The nanobody covered a largely hydrophobic patch on its target, an integrating conjugative element protein. Strands bearing a tryptophan and leucines lay among loops that offered more nonpolar side chains, an aspartate and exposed backbone. All structures and binding outcomes here were predicted computationally, and none was measured in an assay.

Target sequence: MNRRRWVTLCICLWWTVGALGAPSQLPDPRALTWALPVHSTRLSPGAVSPRTLKLPGFTPLFLVGHDAASLEWLAKHAQTLQDLGASGLAVEVADAPALRRIQAAAPGLDIWPVSGDDIAERLELEHYPVLITPTGLEQ

Starting nanobody: QWQLVESGGGLVQAGGSLRLSCTASGFTISNYVLGWYRQTAGNEREWVAFIIPNIIPFYADSVKGRFTISRDNAKNTVYLQMNSLKPEDTAVYYCAARRAGQPDISWGQGTPVTVSS

Predicted complex (target, then binder):
């Protein structure tokens, strides 16, 4: 059978159609479970000292992991991050339940499961949670 | 009046390269997630690549190392550079855009790409 799951899902269950996320949709960060696990070898949980940056045109970006400090930080700053229109990277996340827990802390924002190693190298970052803005780092 | 217009598709030999472009009109792309999908006859569209507003790209495993997505906010355009093309890459390629944090998706008309052996 296997081939016609679509027909079954289309049996007039409106919430079922929504759950499948129509085939033509852009990736929803909640649907990127195939990208898991995510590891970032350059980053670990820890303190981040404020630092001035010059990144004109950079969209505010925050980095978080699955650790307790990241979740606490995200809950504390969720409104500020939403007001800034920031995008997030979940830079250390083992599985789908962990990813959903991170994303639930800021449901109005996109939080993408992505290694932070490239940006960590470019900005000489060692730790998360951290907010990166055009003018600096903030924790 | 908002729209996404793809260009750059065509016929190419295996191992060759193409660059797809998608230009937005009626809105500015700076706060948008932009992506490329492809579709073969009789199949669903499959995700190829996307790029979030701060220029971080994501790729499907089948295209990693061969395809590069980029954005030029000043030209209101997203690109897909396709190198080392294979016959399996033959498809209609669609540009798509979604504002960050929002569910609504805008689609382009599609541009066909054929990779011959």
């Amino acid at each position: 059978m296997n081939r016609r799951r679509w027909v079954t899902l289309c049996i007039c269950l409106w919430w079922t159609v929504g759950a499948l996320g129509a085939p033509s949709q852009l990736p929803d960060p909640r649907a990127l479970t195939w990208a898991l696990p995510v590891h970032s070898t350059r980053l670990s949980p820890g303190a981040v000292s404020p630092r001035t940056l010059k990144l004109p045109g950079f969209t505010p970006l925050f980095l978080v992991g699955h650790d307790a400090a990241s979740l606490e930080w995200l809950a504390k700053h969720a409104q500020t991050l939403q007001d800034l229109g920031a995008s997030g990277l979940a830079v250390e996340v083992a599985d789908a339940p962990a990813l959903r827990r991170i994303q639930a802390a800021a449901p109005g924002l996109d939080i993408w499961p992505v290694s932070g190693d490239d940006i960590a190298e470019r900005l000489e970052l060692e730790h998360y949670p951290v907010l990166i803005t055009p003018t600096g780092l903030e924790q | 009046q908002w729209q996404l217009v793809e260009s750059g598709g065509g016929l190419v030999q295996a191992g060759g390269s193409l660059r797809l472009s998608c230009t937005a009109s009626g809105f500015t792309i700076s706060n948008y997630v932009l992506g490329w999908y492809r579709q073969t006859a009789g199949n669903e569209r499959e995700w190829v690549a996307f790029i979030i507003p701060n220029i971080i790209p994501f790729y499907a495993d089948s295209v990693k190392g061969r395809f590069t997505i980029s954005r030029d906010n000043a030209k209101n355009t997203v690109y897909l550079q396709m190198n080392s093309l294979k016959p399996e890459d033959t498809a209609v390629y669609y540009c798509a855009a979604r504002r960050a944090g929002q569910p609504d998706i805008s689609w382009g008309q599609g541009t066909p790409v054929t990779v011959s052996s």

Numbering runs sequentially along each chain, not by an antibody scheme, and residues belong to the binder unless labelled as the target's. At the start, V33, F50 and I52 gathered around target W112, while Y37, A96, R98 and I105 met target L26. R98 also formed a salt bridge with target D110. Each variant was made from, and compared with, the best design so far, called the parent sequence.

## Variant 1: I52L/N54S/G101N

The I52L/N54S/G101N change was predicted to be neutral for binding. In CDR2, L52 still rested on target W112, but the shorter S54 lost target L61. In CDR3, N101 added hydrogen bonds to the backbone of target A86 and D110. Gains and losses may have cancelled, and the parent sequence stayed.

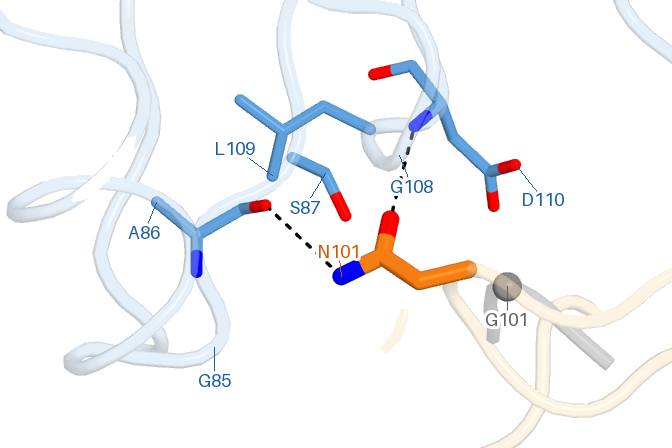
G101N is shown near target A86, L109 and D110, with the old residue gray, the new one orange and the target's residues blue. Each close-up shows one of several predicted models, with close polar atoms joined by dashes; the text counts only contacts that most of the models share.

## Variant 2: V33I/A97L

With V33I/A97L in place, predicted binding was worse than for the parent sequence. V33 had leaned on target W112, and A97 had only grazed target L26. The variant could not be placed reliably, so crowding by the larger side chains remained a guess.

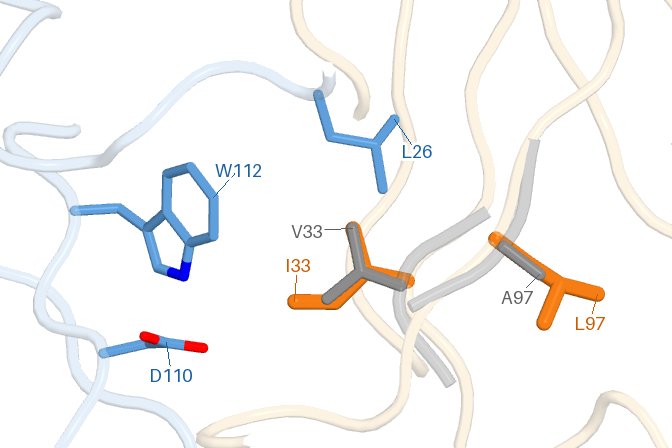
V33I/A97L is shown with target L26, D110 and W112.

## Variant 3: N54V/F58I

As a variant of the parent sequence, N54V/F58I was a weaker predicted binder. N54 had lain against target F58, T59 and L61, and the binder's own F58 against target V114. Beta-branched replacements may have fitted poorly, but no dependable model of the complex emerged.

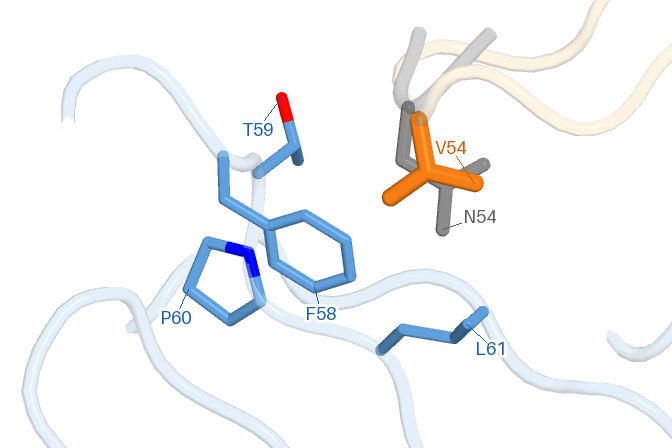
N54V is shown beside target F58, T59 and L61.

## Variant 4: P53E/N54L

After P53E/N54L, the nanobody was expected to bind more loosely. Both original residues had touched target T59, and the new contacts were uncertain. Losing proline's rigidity or asparagine's polar amide might have unsettled CDR2. The starting design remained the parent sequence.

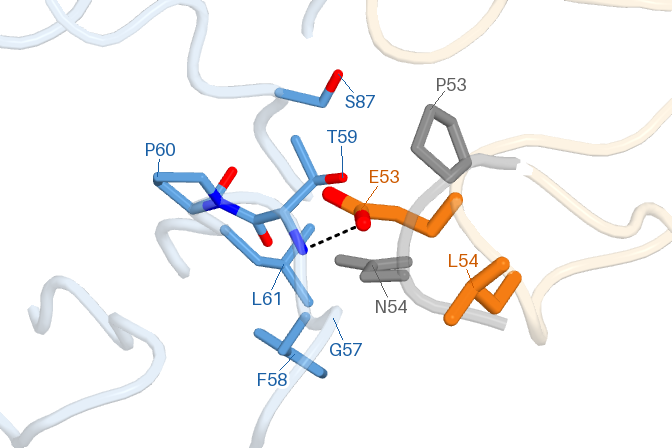
P53E/N54L is shown near target T59, L61 and S87.

## Variant 5: G101N/Q102R

Next to the parent sequence, G101N/Q102R was predicted to bind better, and it was carried forward. Glycine had offered only a backbone hydrogen bond to target D110. Asparagine kept it, touched target L109 and used its amide to bond with the backbone of target A86 and D110. R102, like Q102, made no lasting contact. N101 thus looked the likelier contributor, although neither this variant nor variant 1 isolated it.

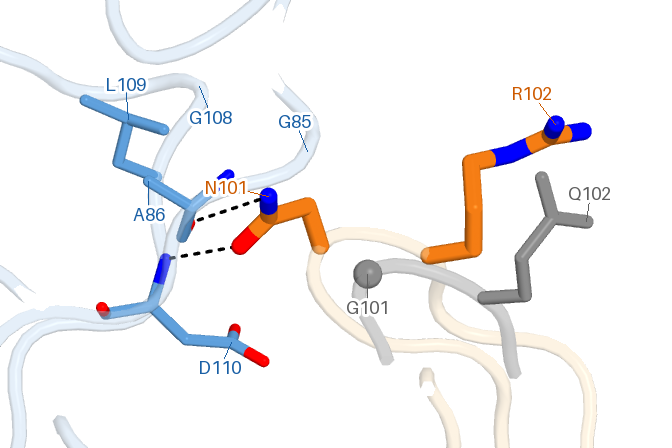
G101N/Q102R is shown with target A86, L109 and D110.

## Variant 6: I55P/I105T

The I55P/I105T change helped predicted binding greatly and entered the parent sequence. T105 kept isoleucine's contact with target L26, while P55 gave up a marginal touch on target R122. The nanobody shifted, and N54 traded packing against target F58 for a hydrogen bond to target S87. Proline may have steadied CDR2, but the contacts did not readily explain so large a gain.

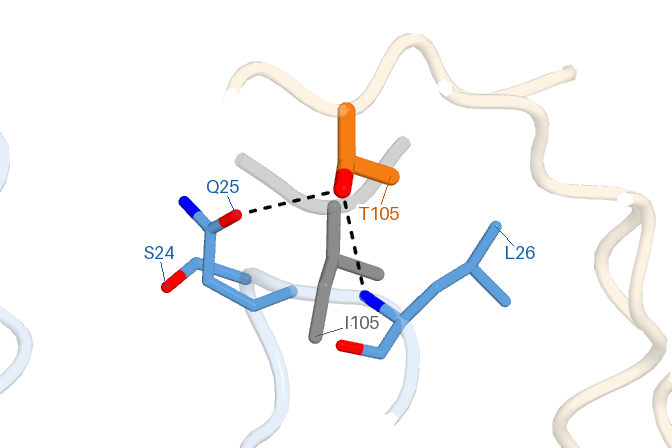
I105T is shown beside target S24, Q25 and L26.

## Variant 7: N101D/T105S

With N101D/T105S in place, the modelled nanobody engaged the target far worse. D101 held none of asparagine's contacts, and S105 lost target L26 as the binder moved. Aspartate's carboxylate cannot donate hydrogen bonds and may have been repelled by target D110, while serine lacks threonine's methyl group for packing.

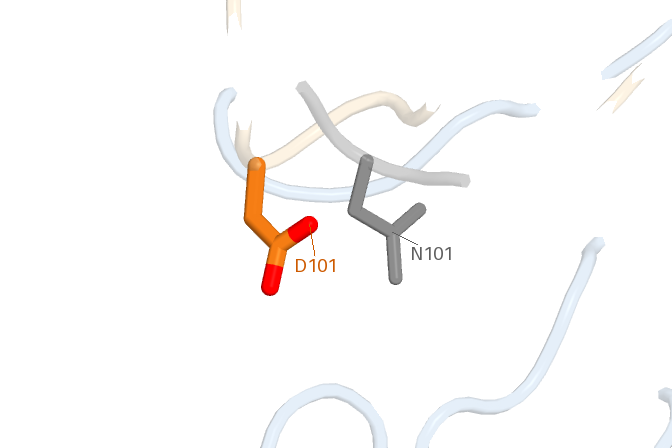
N101D is shown with the old binder laid onto the new pose and no target residue near enough to draw.

## Variant 8: F50M/P53Q/T105N

As a variant of the parent sequence, F50M/P53Q/T105N was computed to be a weaker binder. M50 reached target P27, L32 and W112 as phenylalanine had, though without a flat ring. Q53 only brushed target T59, where proline had sat snugly. N105 exchanged packing against target L26 for a hydrogen bond to its backbone. Any of the three could have been responsible.

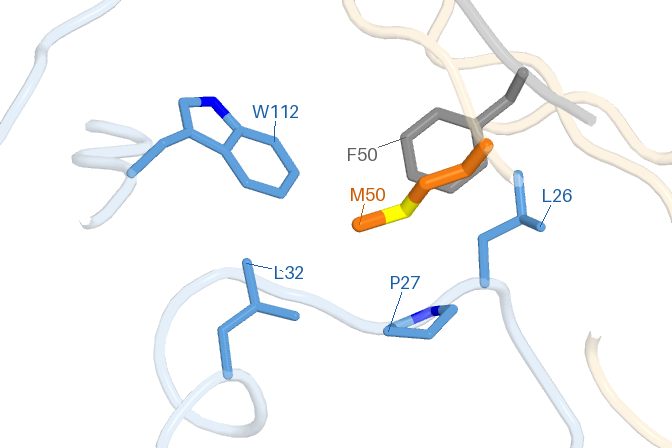
F50M is shown among target P27, L32 and W112.

## Variant 9: V33Y/D104Y

After V33Y/D104Y, binding was expected to be much looser. Valine had touched target L26 and W112. Y33 kept the latter and gained hydrogen bonds to target S87 and D110, but N54 lost target T59 and S87, and F50 lost target L32. Position 104 made no stable contact either way. The bulky Y33 may have won its bonds at its neighbours' expense.

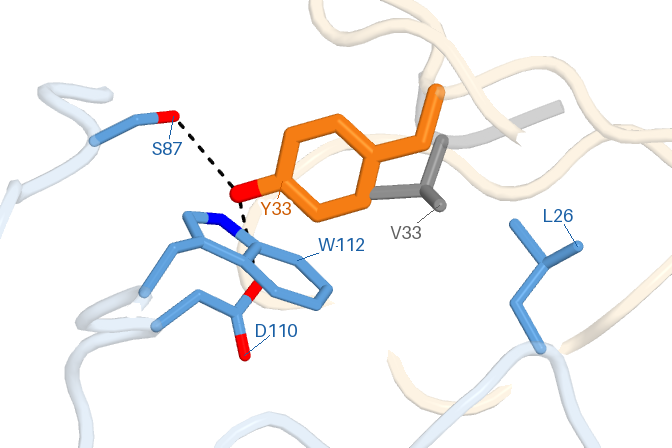
V33Y is shown with target L26, S87, D110 and W112.

## Variant 10: S30D/I56N/P103L

Next to the parent sequence, still variant 6, S30D/I56N/P103L bound better in the prediction and replaced it. N56 kept target V114 but released target L89, and position 103 still only skimmed target Q25. As the binder shifted, CDR1 engaged: the backbone of D30 hydrogen-bonded to target T59, and N31 touched that residue and bonded to the backbone of target G85. This plausibly outweighed N54 leaving target T59 and S87.

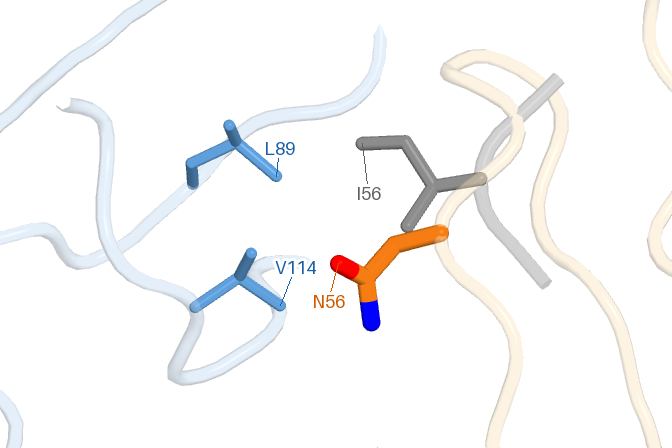
I56N is shown near target L89 and V114.

## Variant 11: L103D/S106Y

The L103D/S106Y change hurt predicted binding severely. L103 had scarcely reached target Q25, S106 had made no regular contact, and neither replacement held the target. The binder nevertheless moved and lost the contacts of D30 and N31, suggesting an indirect effect.

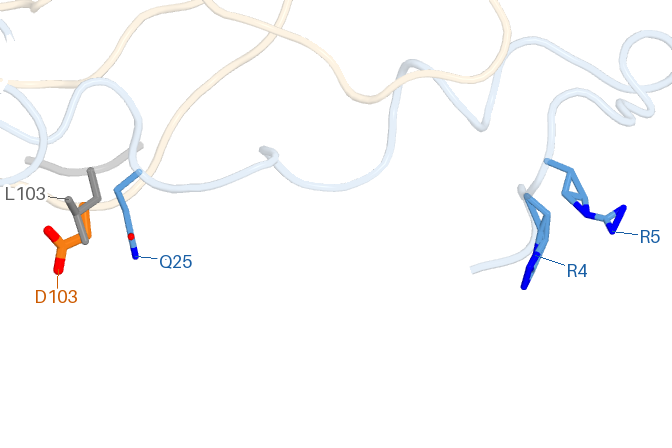
L103D is shown with target R4, R5 and Q25.

## Variant 12: T28L/T105W

With T28L/T105W in place, predicted engagement was far poorer. T28 had lain outside the interface, whereas T105 by now rested against target Q25. Tryptophan may have been too large there, though no trustworthy placement was available to confirm it.

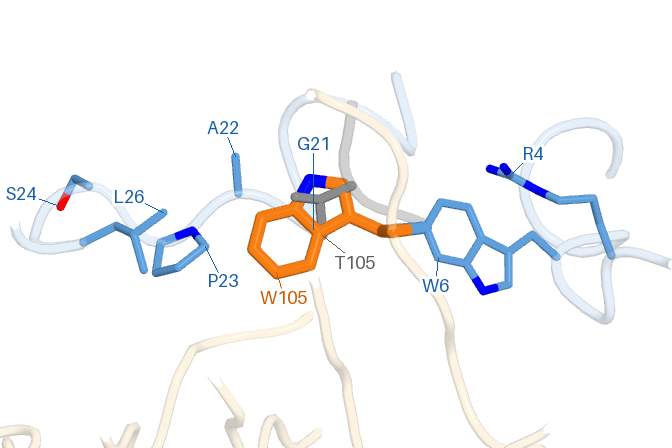
T105W is shown near target P23, S24 and L26.

## Variant 13: N101F/L103Y

As a variant of the parent sequence, N101F/L103Y was a much weaker predicted binder. F101 lay against target G85 and L109 and kept its backbone bond to target D110, but the amide's hydrogen bonds were gone. Y103 gained contacts with target D28 and R30, while D30 and N31 of the binder lost theirs. The new packing apparently could not compensate.

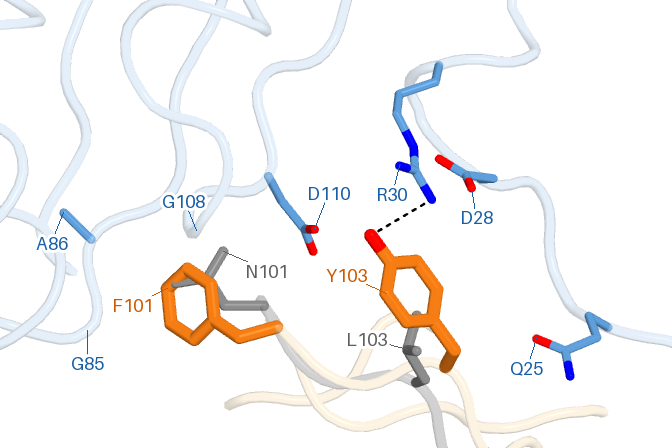
N101F/L103Y is shown with target D28, R30, G85 and D110.

## Variant 14: R98L/N101L

After R98L/N101L, the nanobody was expected to bind far more loosely. No reliable complex was obtained, but leucine could supply neither the salt bridge from R98 to target D110 nor the side-chain hydrogen bonds of N101, a plausible reason for the drop.

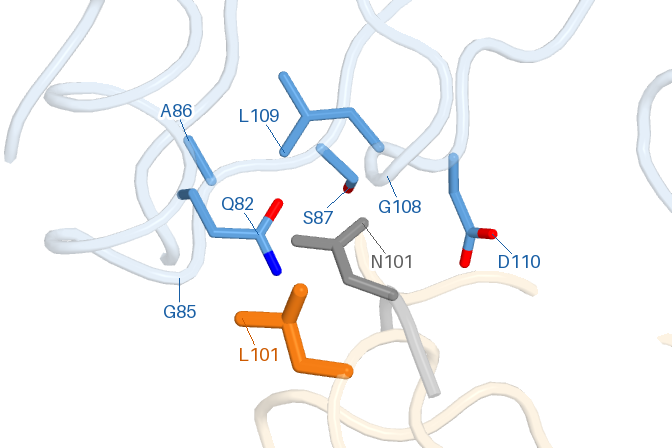
N101L is shown near target A86, L109 and D110, with the variant laid onto the earlier design's pose.

## Variant 15: F58Y/Y59P/S106T

Next to the parent sequence, F58Y/Y59P/S106T was predicted to bind far worse. The binder's F58 had spanned target L32, W34 and V114, and tyrosine kept only the last. P59 lost a faint touch on target W34, and position 106 stayed out of contact. The added hydroxyl may have suited this nonpolar patch poorly, or proline may have distorted the backbone.

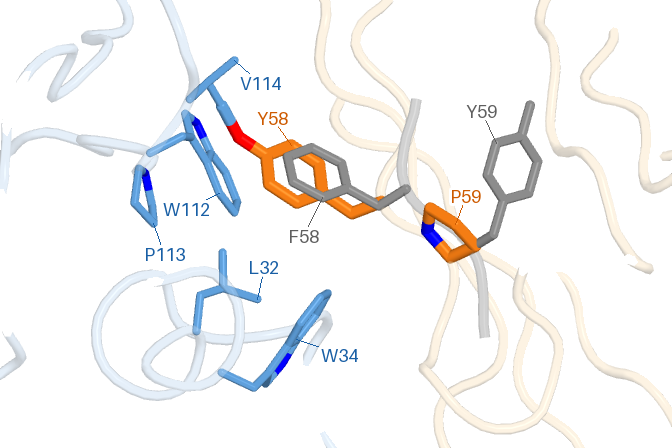
F58Y/Y59P is shown with target L32, W34 and V114.

## What the predictions favored

The best design was variant 10, carrying S30D/I55P/I56N/G101N/Q102R/P103L/I105T, and it was predicted to bind far better than the start.

Final sequence: QWQLVESGGGLVQAGGSLRLSCTASGFTIDNYVLGWYRQTAGNEREWVAFIIPNPNPFYADSVKGRFTISRDNAKNTVYLQMNSLKPEDTAVYYCAARRANRLDTSWGQGTPVTVSS

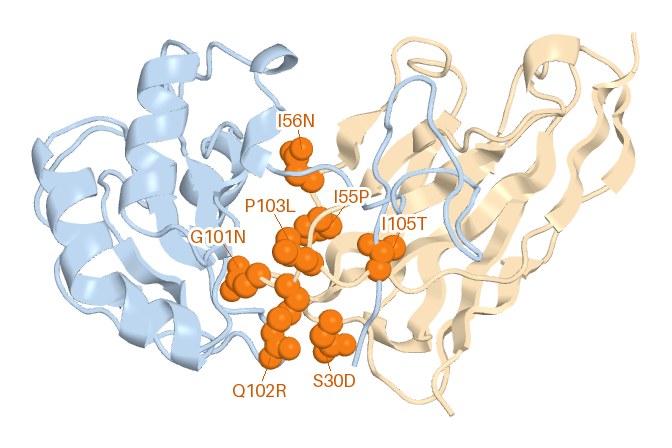
The whole final complex is shown with the target pale blue, the binder pale orange and side chains that differ from the start as orange spheres.

The predictions favored a hydrophobic centre, with compact V33, aromatic F50 and aliphatic I52 around target W112, and W47 and F58 covering target W34. Around it they favored specific polar contacts: arginine at 98 for target D110, asparagine at 101 for the backbone of target A86 and D110, and D30 and N31 along target T59 and G85. Prolines at 53 and 55 and threonine at 105 completed the preferred pattern.

Because mutations came in groups, the cautions were inferences. The predictions disfavored variants with extra bulk at 33, an acidic or hydrophobic side chain at 101, leucine at 98, a nonpolar residue at 54, or replacements for F50, F58 or T105. Even positions with little direct contact, such as 103 and 106, were not safely interchangeable.